A surface that mixes hydrophobic side chains, clustered charges and exposed backbone poses a problem of compensation: a binder must bury the oily groups while replacing the water it strips from the polar ones. The site considered here, on tRNA dimethylallyltransferase from Negativicutes, is such a surface, and the binder is a nanobody. All structures and binding effects described are predicted by a model, and none is an experimental observation.

Target sequence: MEKFKLIVILGATAVGKTALSLSLAKKLSTEIISGDSMLVYKGFDIGSAKPNKTELAEVKHHLIDILPPNAKYNVMDFCDEAKKIIANLNSAGKIPILAGGTGLYIKSLIEGYEFSEDKTKSTKSYFSKNGELVYDTFVIGLRRERGALYERINKRVEMMAKDGLFEEVENLLKYTDKTSQSMQGIGYKEVVSYLNNEISKAESIENIKKNTRHFAKRQFTWYKKMPYISWYDIDGLSEDEIFEKVYFDVMRRFSSSAQI

Starting nanobody: QVQLVESGGGSAQPGGSLRLSCAVSGSTSNIIGMGWFRQAPGKQRELVARIFSRKGSTNYADSVKGRFTISRDNGWNTVYLQSNSLKPEDSAVYYCNVLRENIELQEIEDYWGQGTQVTVSS

Residues are numbered sequentially along each chain, without an antibody scheme. In the starting nanobody, which is the first working design, I32 of CDR1 and F52 of CDR2 rest on target M76 and F115, while the binder's R54 faces an acidic patch. CDR3 reaches across target L104 and Y105 toward the helix bearing F215, R218 and W222. All mutations are in the binder.

The first variant, L105Q+D110E in CDR3, leaves predicted binding about the same. Glutamine lies against target R218 as leucine did, suggesting that this contact does not require a purely hydrocarbon side chain. D110 only grazed target K121 and T123, whereas the longer glutamate rests on target S122. Framework W112 loses its contact with target K121, and neither mutation is kept.

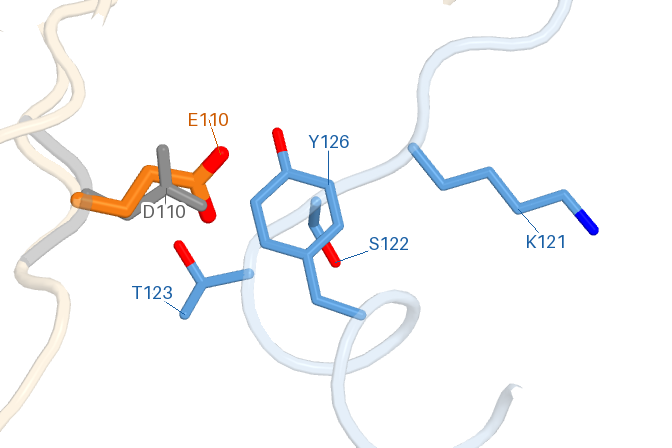
D110E beside target K121, S122 and T123, with the old side chain in gray, the new one in orange and target residues in blue. Throughout, dashed lines are the polar contacts of just the one model drawn; the text counts only contacts that most of the models share.

With F52V in CDR2, predicted binding is weaker. The phenyl ring covered target M76 and F115, but valine scarcely reaches the methionine. Binder R54 also loses its salt bridges to target D80 and E81, so shrinking the ring may unsettle its neighbors as well. F52 stays.

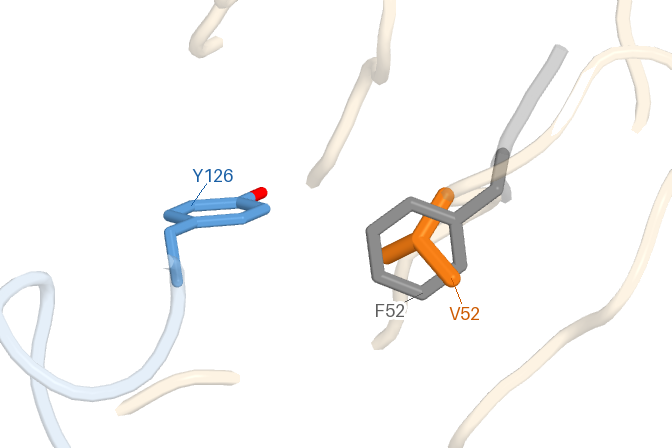
F52V with target Y126, the old binder overlaid on the new pose.

R54I+L99V, spanning CDR2 and CDR3, is inferior by the score. Arginine formed salt bridges with target D77, D80 and E81, whereas isoleucine offers only nonpolar contact with D77. Valine at 99 gives up leucine's packing against target F115. Either loss could account for the result, and the pair is dropped.

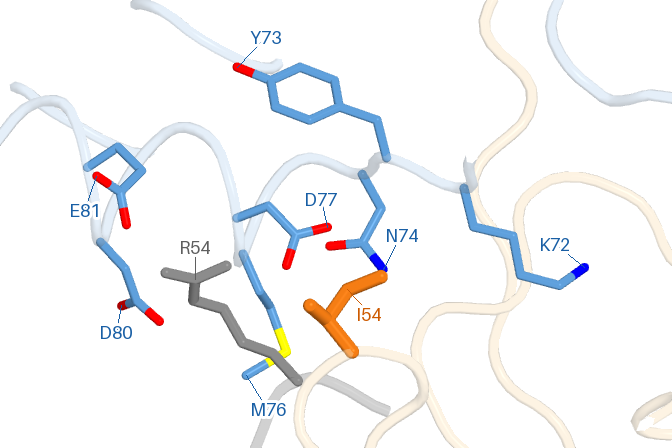
R54I among target M76, D77, D80 and E81.

The CDR3 variant L99V+L105D has weaker predicted binding than the working design. Valine again finds no stable partner, and aspartate only brushes target R218, where leucine made a packing contact. Although the charges are opposite, no salt bridge forms. The costs of the two mutations cannot be separated, and both are discarded.

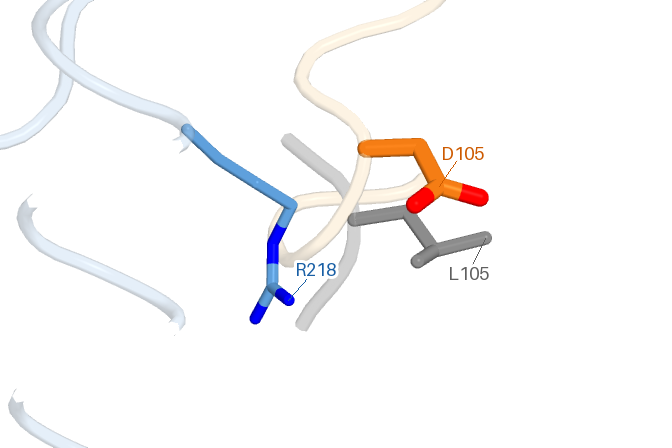
L105D beside target R218.

L99I alone is inferior by the score. Isoleucine matches leucine in size and hydrophobicity, yet it loses the contact with target F115, and binder Q106 loses its hydrogen bond to the backbone of target F215. Isoleucine and valine both branch at the beta carbon, a shape that plausibly fits poorly at this base of CDR3. Leucine is retained.

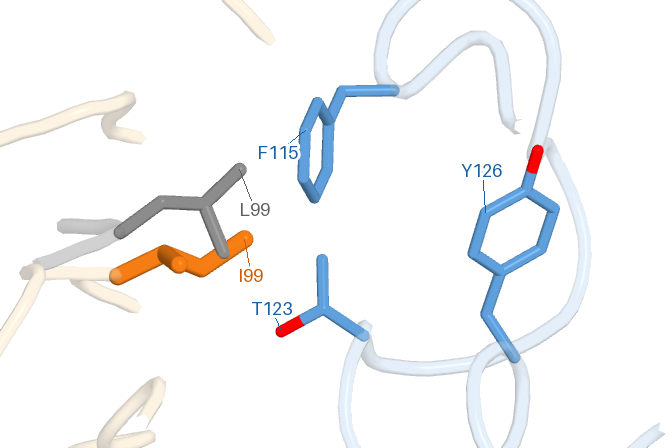
L99I with target F115, T123 and Y126.

For E101D+D110N, both in CDR3, predicted binding is far weaker. E101 hydrogen-bonded to target Y105 and the backbone of target V75, while D110 hardly engaged the surface. The variant cannot be placed reliably on the target, so its contacts are unknown. Aspartate may be too short to make glutamate's bonds, but a contribution from D110N cannot be excluded. The working design is unchanged.

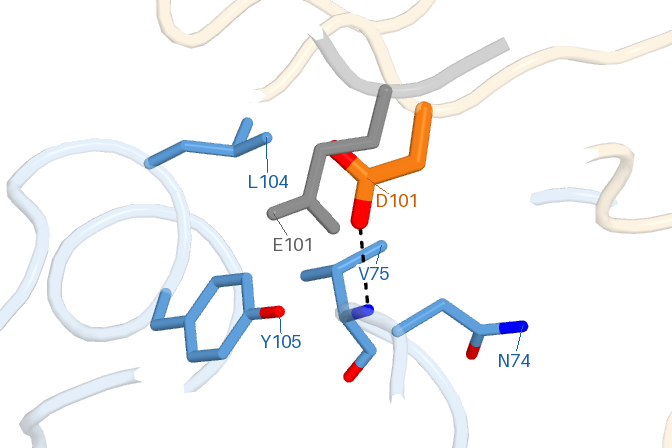
E101D with target N74, V75, L104 and Y105.

R54H in CDR2 makes predicted binding stronger. Histidine gives up arginine's salt bridges but still lies against target M76 and D80, and it hydrogen-bonds to target D77. The close approach of arginine's positive charge to target K84 disappears, and binder K55 now pairs with target D80. A compact polar ring seems to serve this patch well while its neighbor supplies the charge, even though binder S53 loses a hydrogen bond to target N74. This variant becomes the working design.

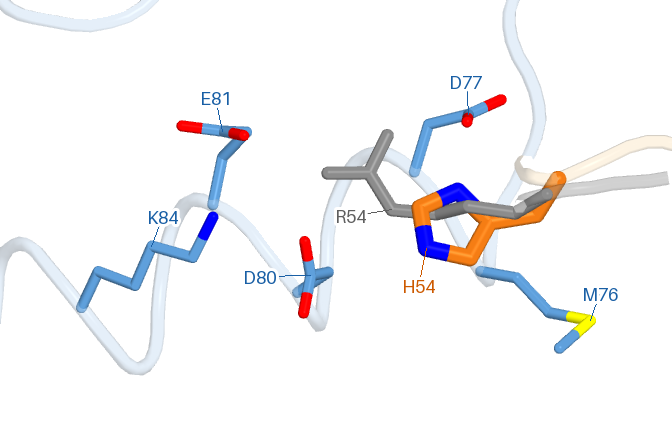
R54H among target M76, D77, D80, E81 and K84.

On that background, E104L in CDR3 is level by the score. Glutamate touched target I186 and formed a salt bridge with target K189. Leucine packs against both, and its backbone hydrogen-bonds to target R218. These contacts may offset the lost ion pair, but with no net advantage E104 remains.

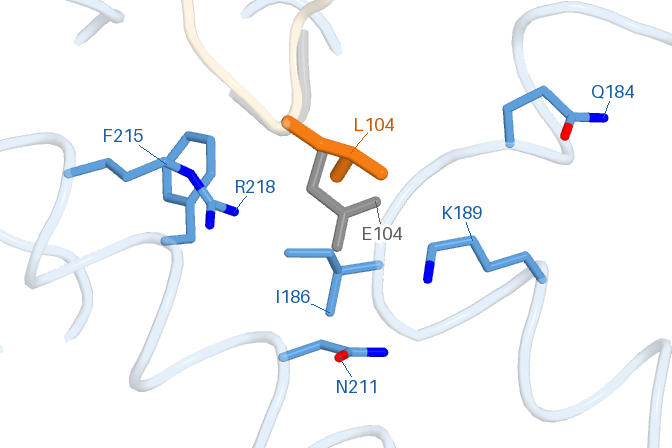
E104L near target I186, K189 and R218.

With F52T in CDR2, predicted binding is much weaker. Threonine still contacts target M76 and F115, though it loses target S116, and the contacts alone do not explain so large a fall. Taken with F52V, the result suggests that a small branched side chain cannot replace the broad face of the ring. Phenylalanine is kept.

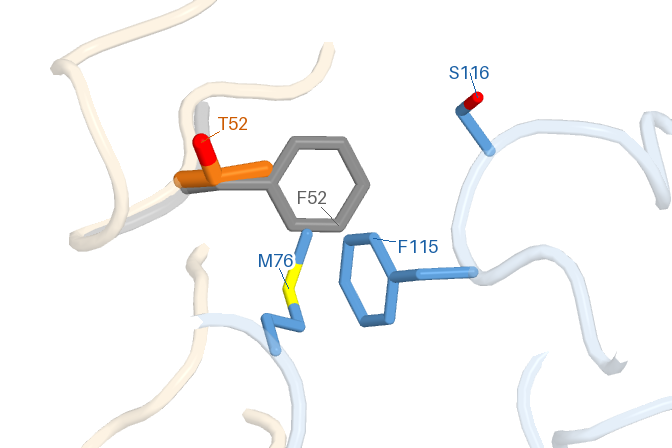
F52T beside target M76, F115 and S116.

S29N+Q106E is superior by the score. In CDR1, serine had no lasting contact, whereas asparagine hydrogen-bonds to the backbone of target T179 and Q181. In CDR3, glutamine's bond to the backbone of target F215 gives way to glutamate's bonds to the backbone of target G103 and L104. These residues begin a helix, where free amide NH groups commonly welcome an oxygen acceptor. Either mutation may supply the gain, and both enter the working design.

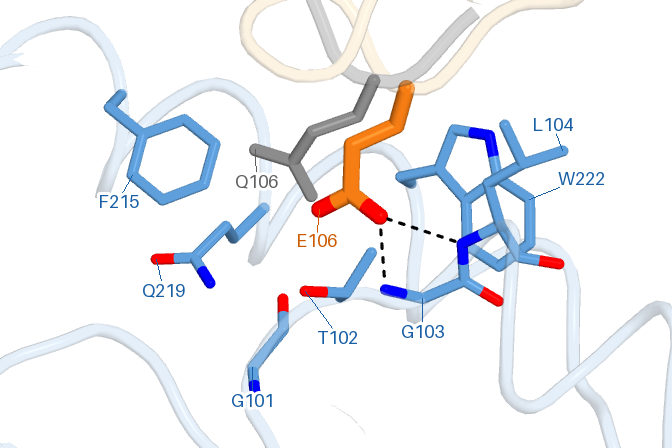
Q106E among target G103, L104, F215 and W222.

H54V+E104W yields weaker predicted binding. Valine touches target D77 but cannot hydrogen-bond to it with its side chain, and it loses histidine's packing against target M76 and D80. Tryptophan exchanges the salt bridge with target K189 for contacts with target H214, F215 and R218. The loss at 54 resembles that in the R54I variant, although neither case isolates the position. The pair is set aside.

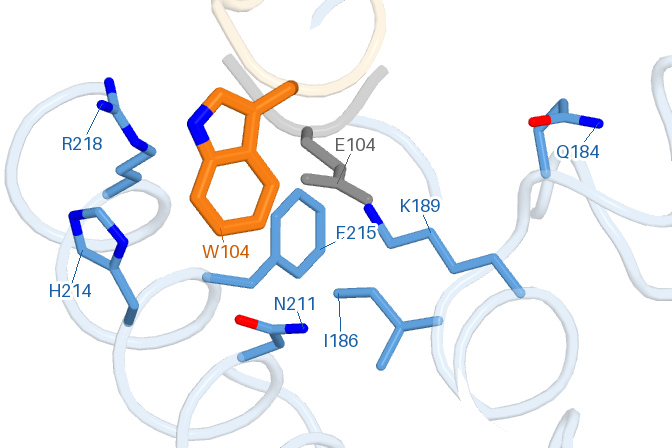
E104W with target K189, H214, F215 and R218.

After T28Q+E104Y, predicted binding is essentially unchanged. Position 28 in CDR1 only skims target K72 with either side chain. Tyrosine at 104 loses the salt bridge but lies along target G185, I186 and F215, hydrogen-bonding to the I186 backbone. As with leucine, one kind of contact appears to substitute for another, and neither mutation is adopted.

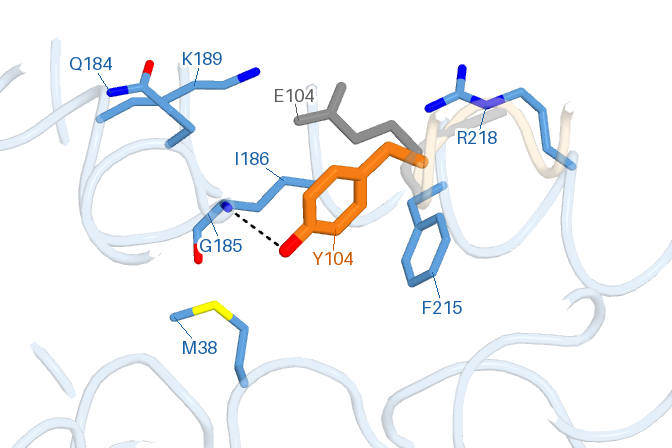
E104Y among target G185, I186, K189 and F215.

S53Y+E106N gives stronger predicted binding. In CDR2, serine was in marginal contact with target N74, whereas tyrosine rests against target K72. Asparagine at 106 preserves the hydrogen bonds to the backbone of target G103 and L104 and now packs against both, while its own backbone bonds to target W222. A negative charge therefore seems unnecessary there. The credit cannot be divided, and both mutations join the working design.

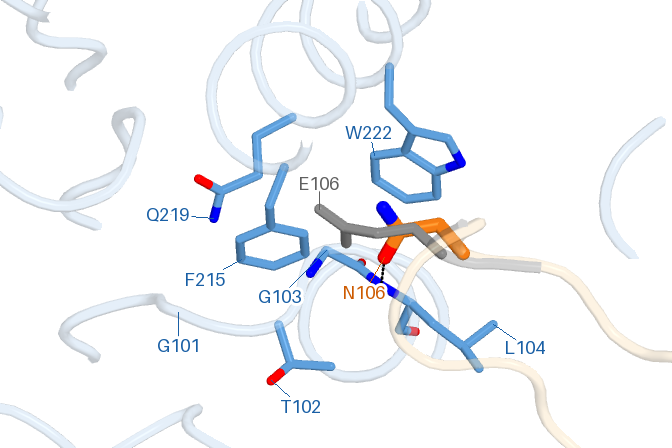
E106N among target G103, L104, F215 and W222.

N30D+I103V makes little difference to the score. In CDR1, aspartate keeps asparagine's contacts with target Q181 and adds a side-chain hydrogen bond to it. In CDR3, valine meets target S37, T102 and Y105 just as isoleucine did. The interface is largely conserved, and the mutations are not carried forward.

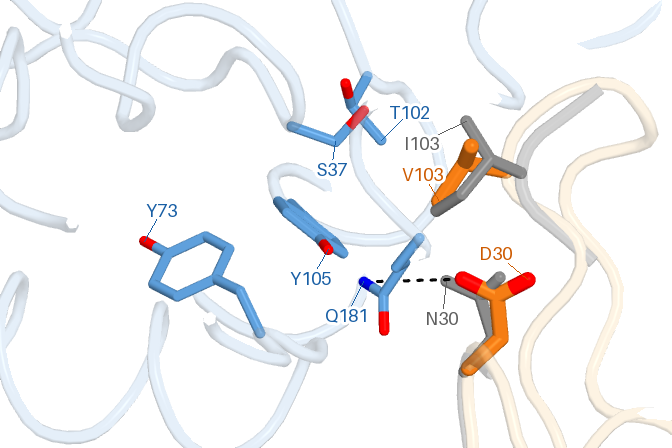
I103V and N30D with target S37, T102, Y105 and Q181.

E107T in CDR3 leaves predicted binding about where it was. Both glutamate and threonine make only glancing contact with target L104, which probably explains why removing the charge matters so little. E107 stays.

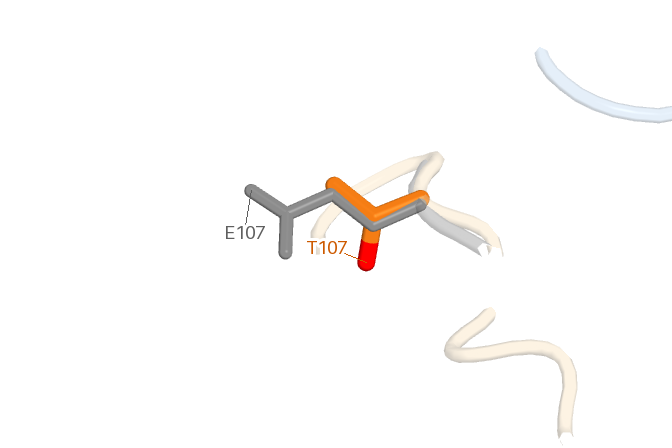
E107T, with no target residue near enough to be drawn.

The variant I32G+L99I is inferior by the score. In CDR1, I32 nestled among target N74, V75, M76 and F115, and glycine leaves almost none of that contact. The nanobody shifts, so that I99 now meets target M76 and F115 while binder N29 loses its hydrogen bonds to target K72, T179 and Q181. Removing a hydrophobic support may permit the movement, but L99I was already unfavorable alone, so glycine's share is uncertain. Both are rejected.

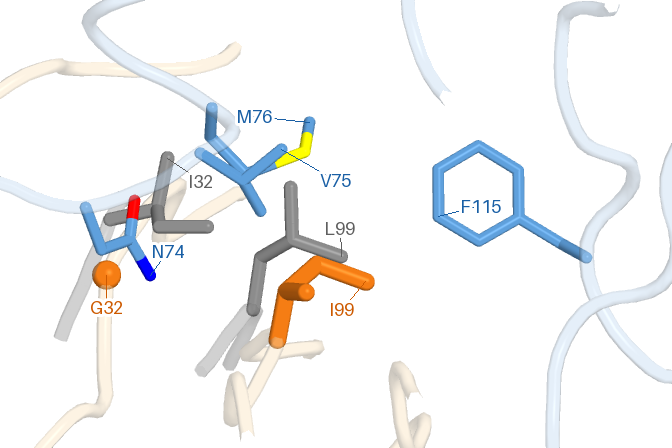
L99I and I32G with target N74, V75, M76 and F115, the old binder overlaid on the new pose.

The best design overall is thus the starting nanobody with S29N+S53Y+R54H+Q106N. It is far superior to the start by the score, and its interface is modelled with confidence.

Final nanobody: QVQLVESGGGSAQPGGSLRLSCAVSGSTNNIIGMGWFRQAPGKQRELVARIFYHKGSTNYADSVKGRFTISRDNGWNTVYLQSNSLKPEDSAVYYCNVLRENIELNEIEDYWGQGTQVTVSS

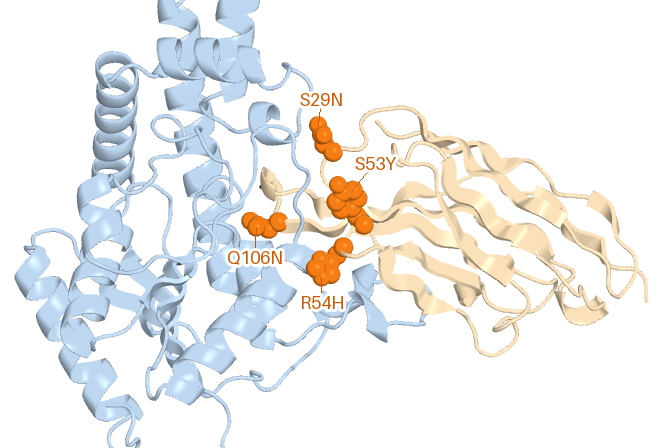
The whole final complex, with the target in pale blue, the binder in pale orange and the side chains that differ from the start as orange spheres.

Against this target, the predictions favor a hydrophobic center surrounded by well-placed hydrogen bonds. Binder I32 and F52 cover target M76 and F115, with the clearest evidence for a large ring at 52, and leucine is preferred at binder position 99. At 54, histidine suits the patch around target D77 and D80 better than arginine does. Paired mutations support, less directly, a binder with glutamate at 101 to reach target V75 and Y105, asparagines at 29 and 106 to bond with exposed target backbone, and tyrosine at 53 against target K72.

The predictions disfavor small side chains at binder position 52 and beta-branched ones at 99. They also caution, from paired mutations only, against aliphatic residues at 54, glycine at 32 and a shortened acid at 101. Binder positions 104 and 107 tolerate some quite different side chains, but even the added contacts at 104 bring no predicted gain in binding.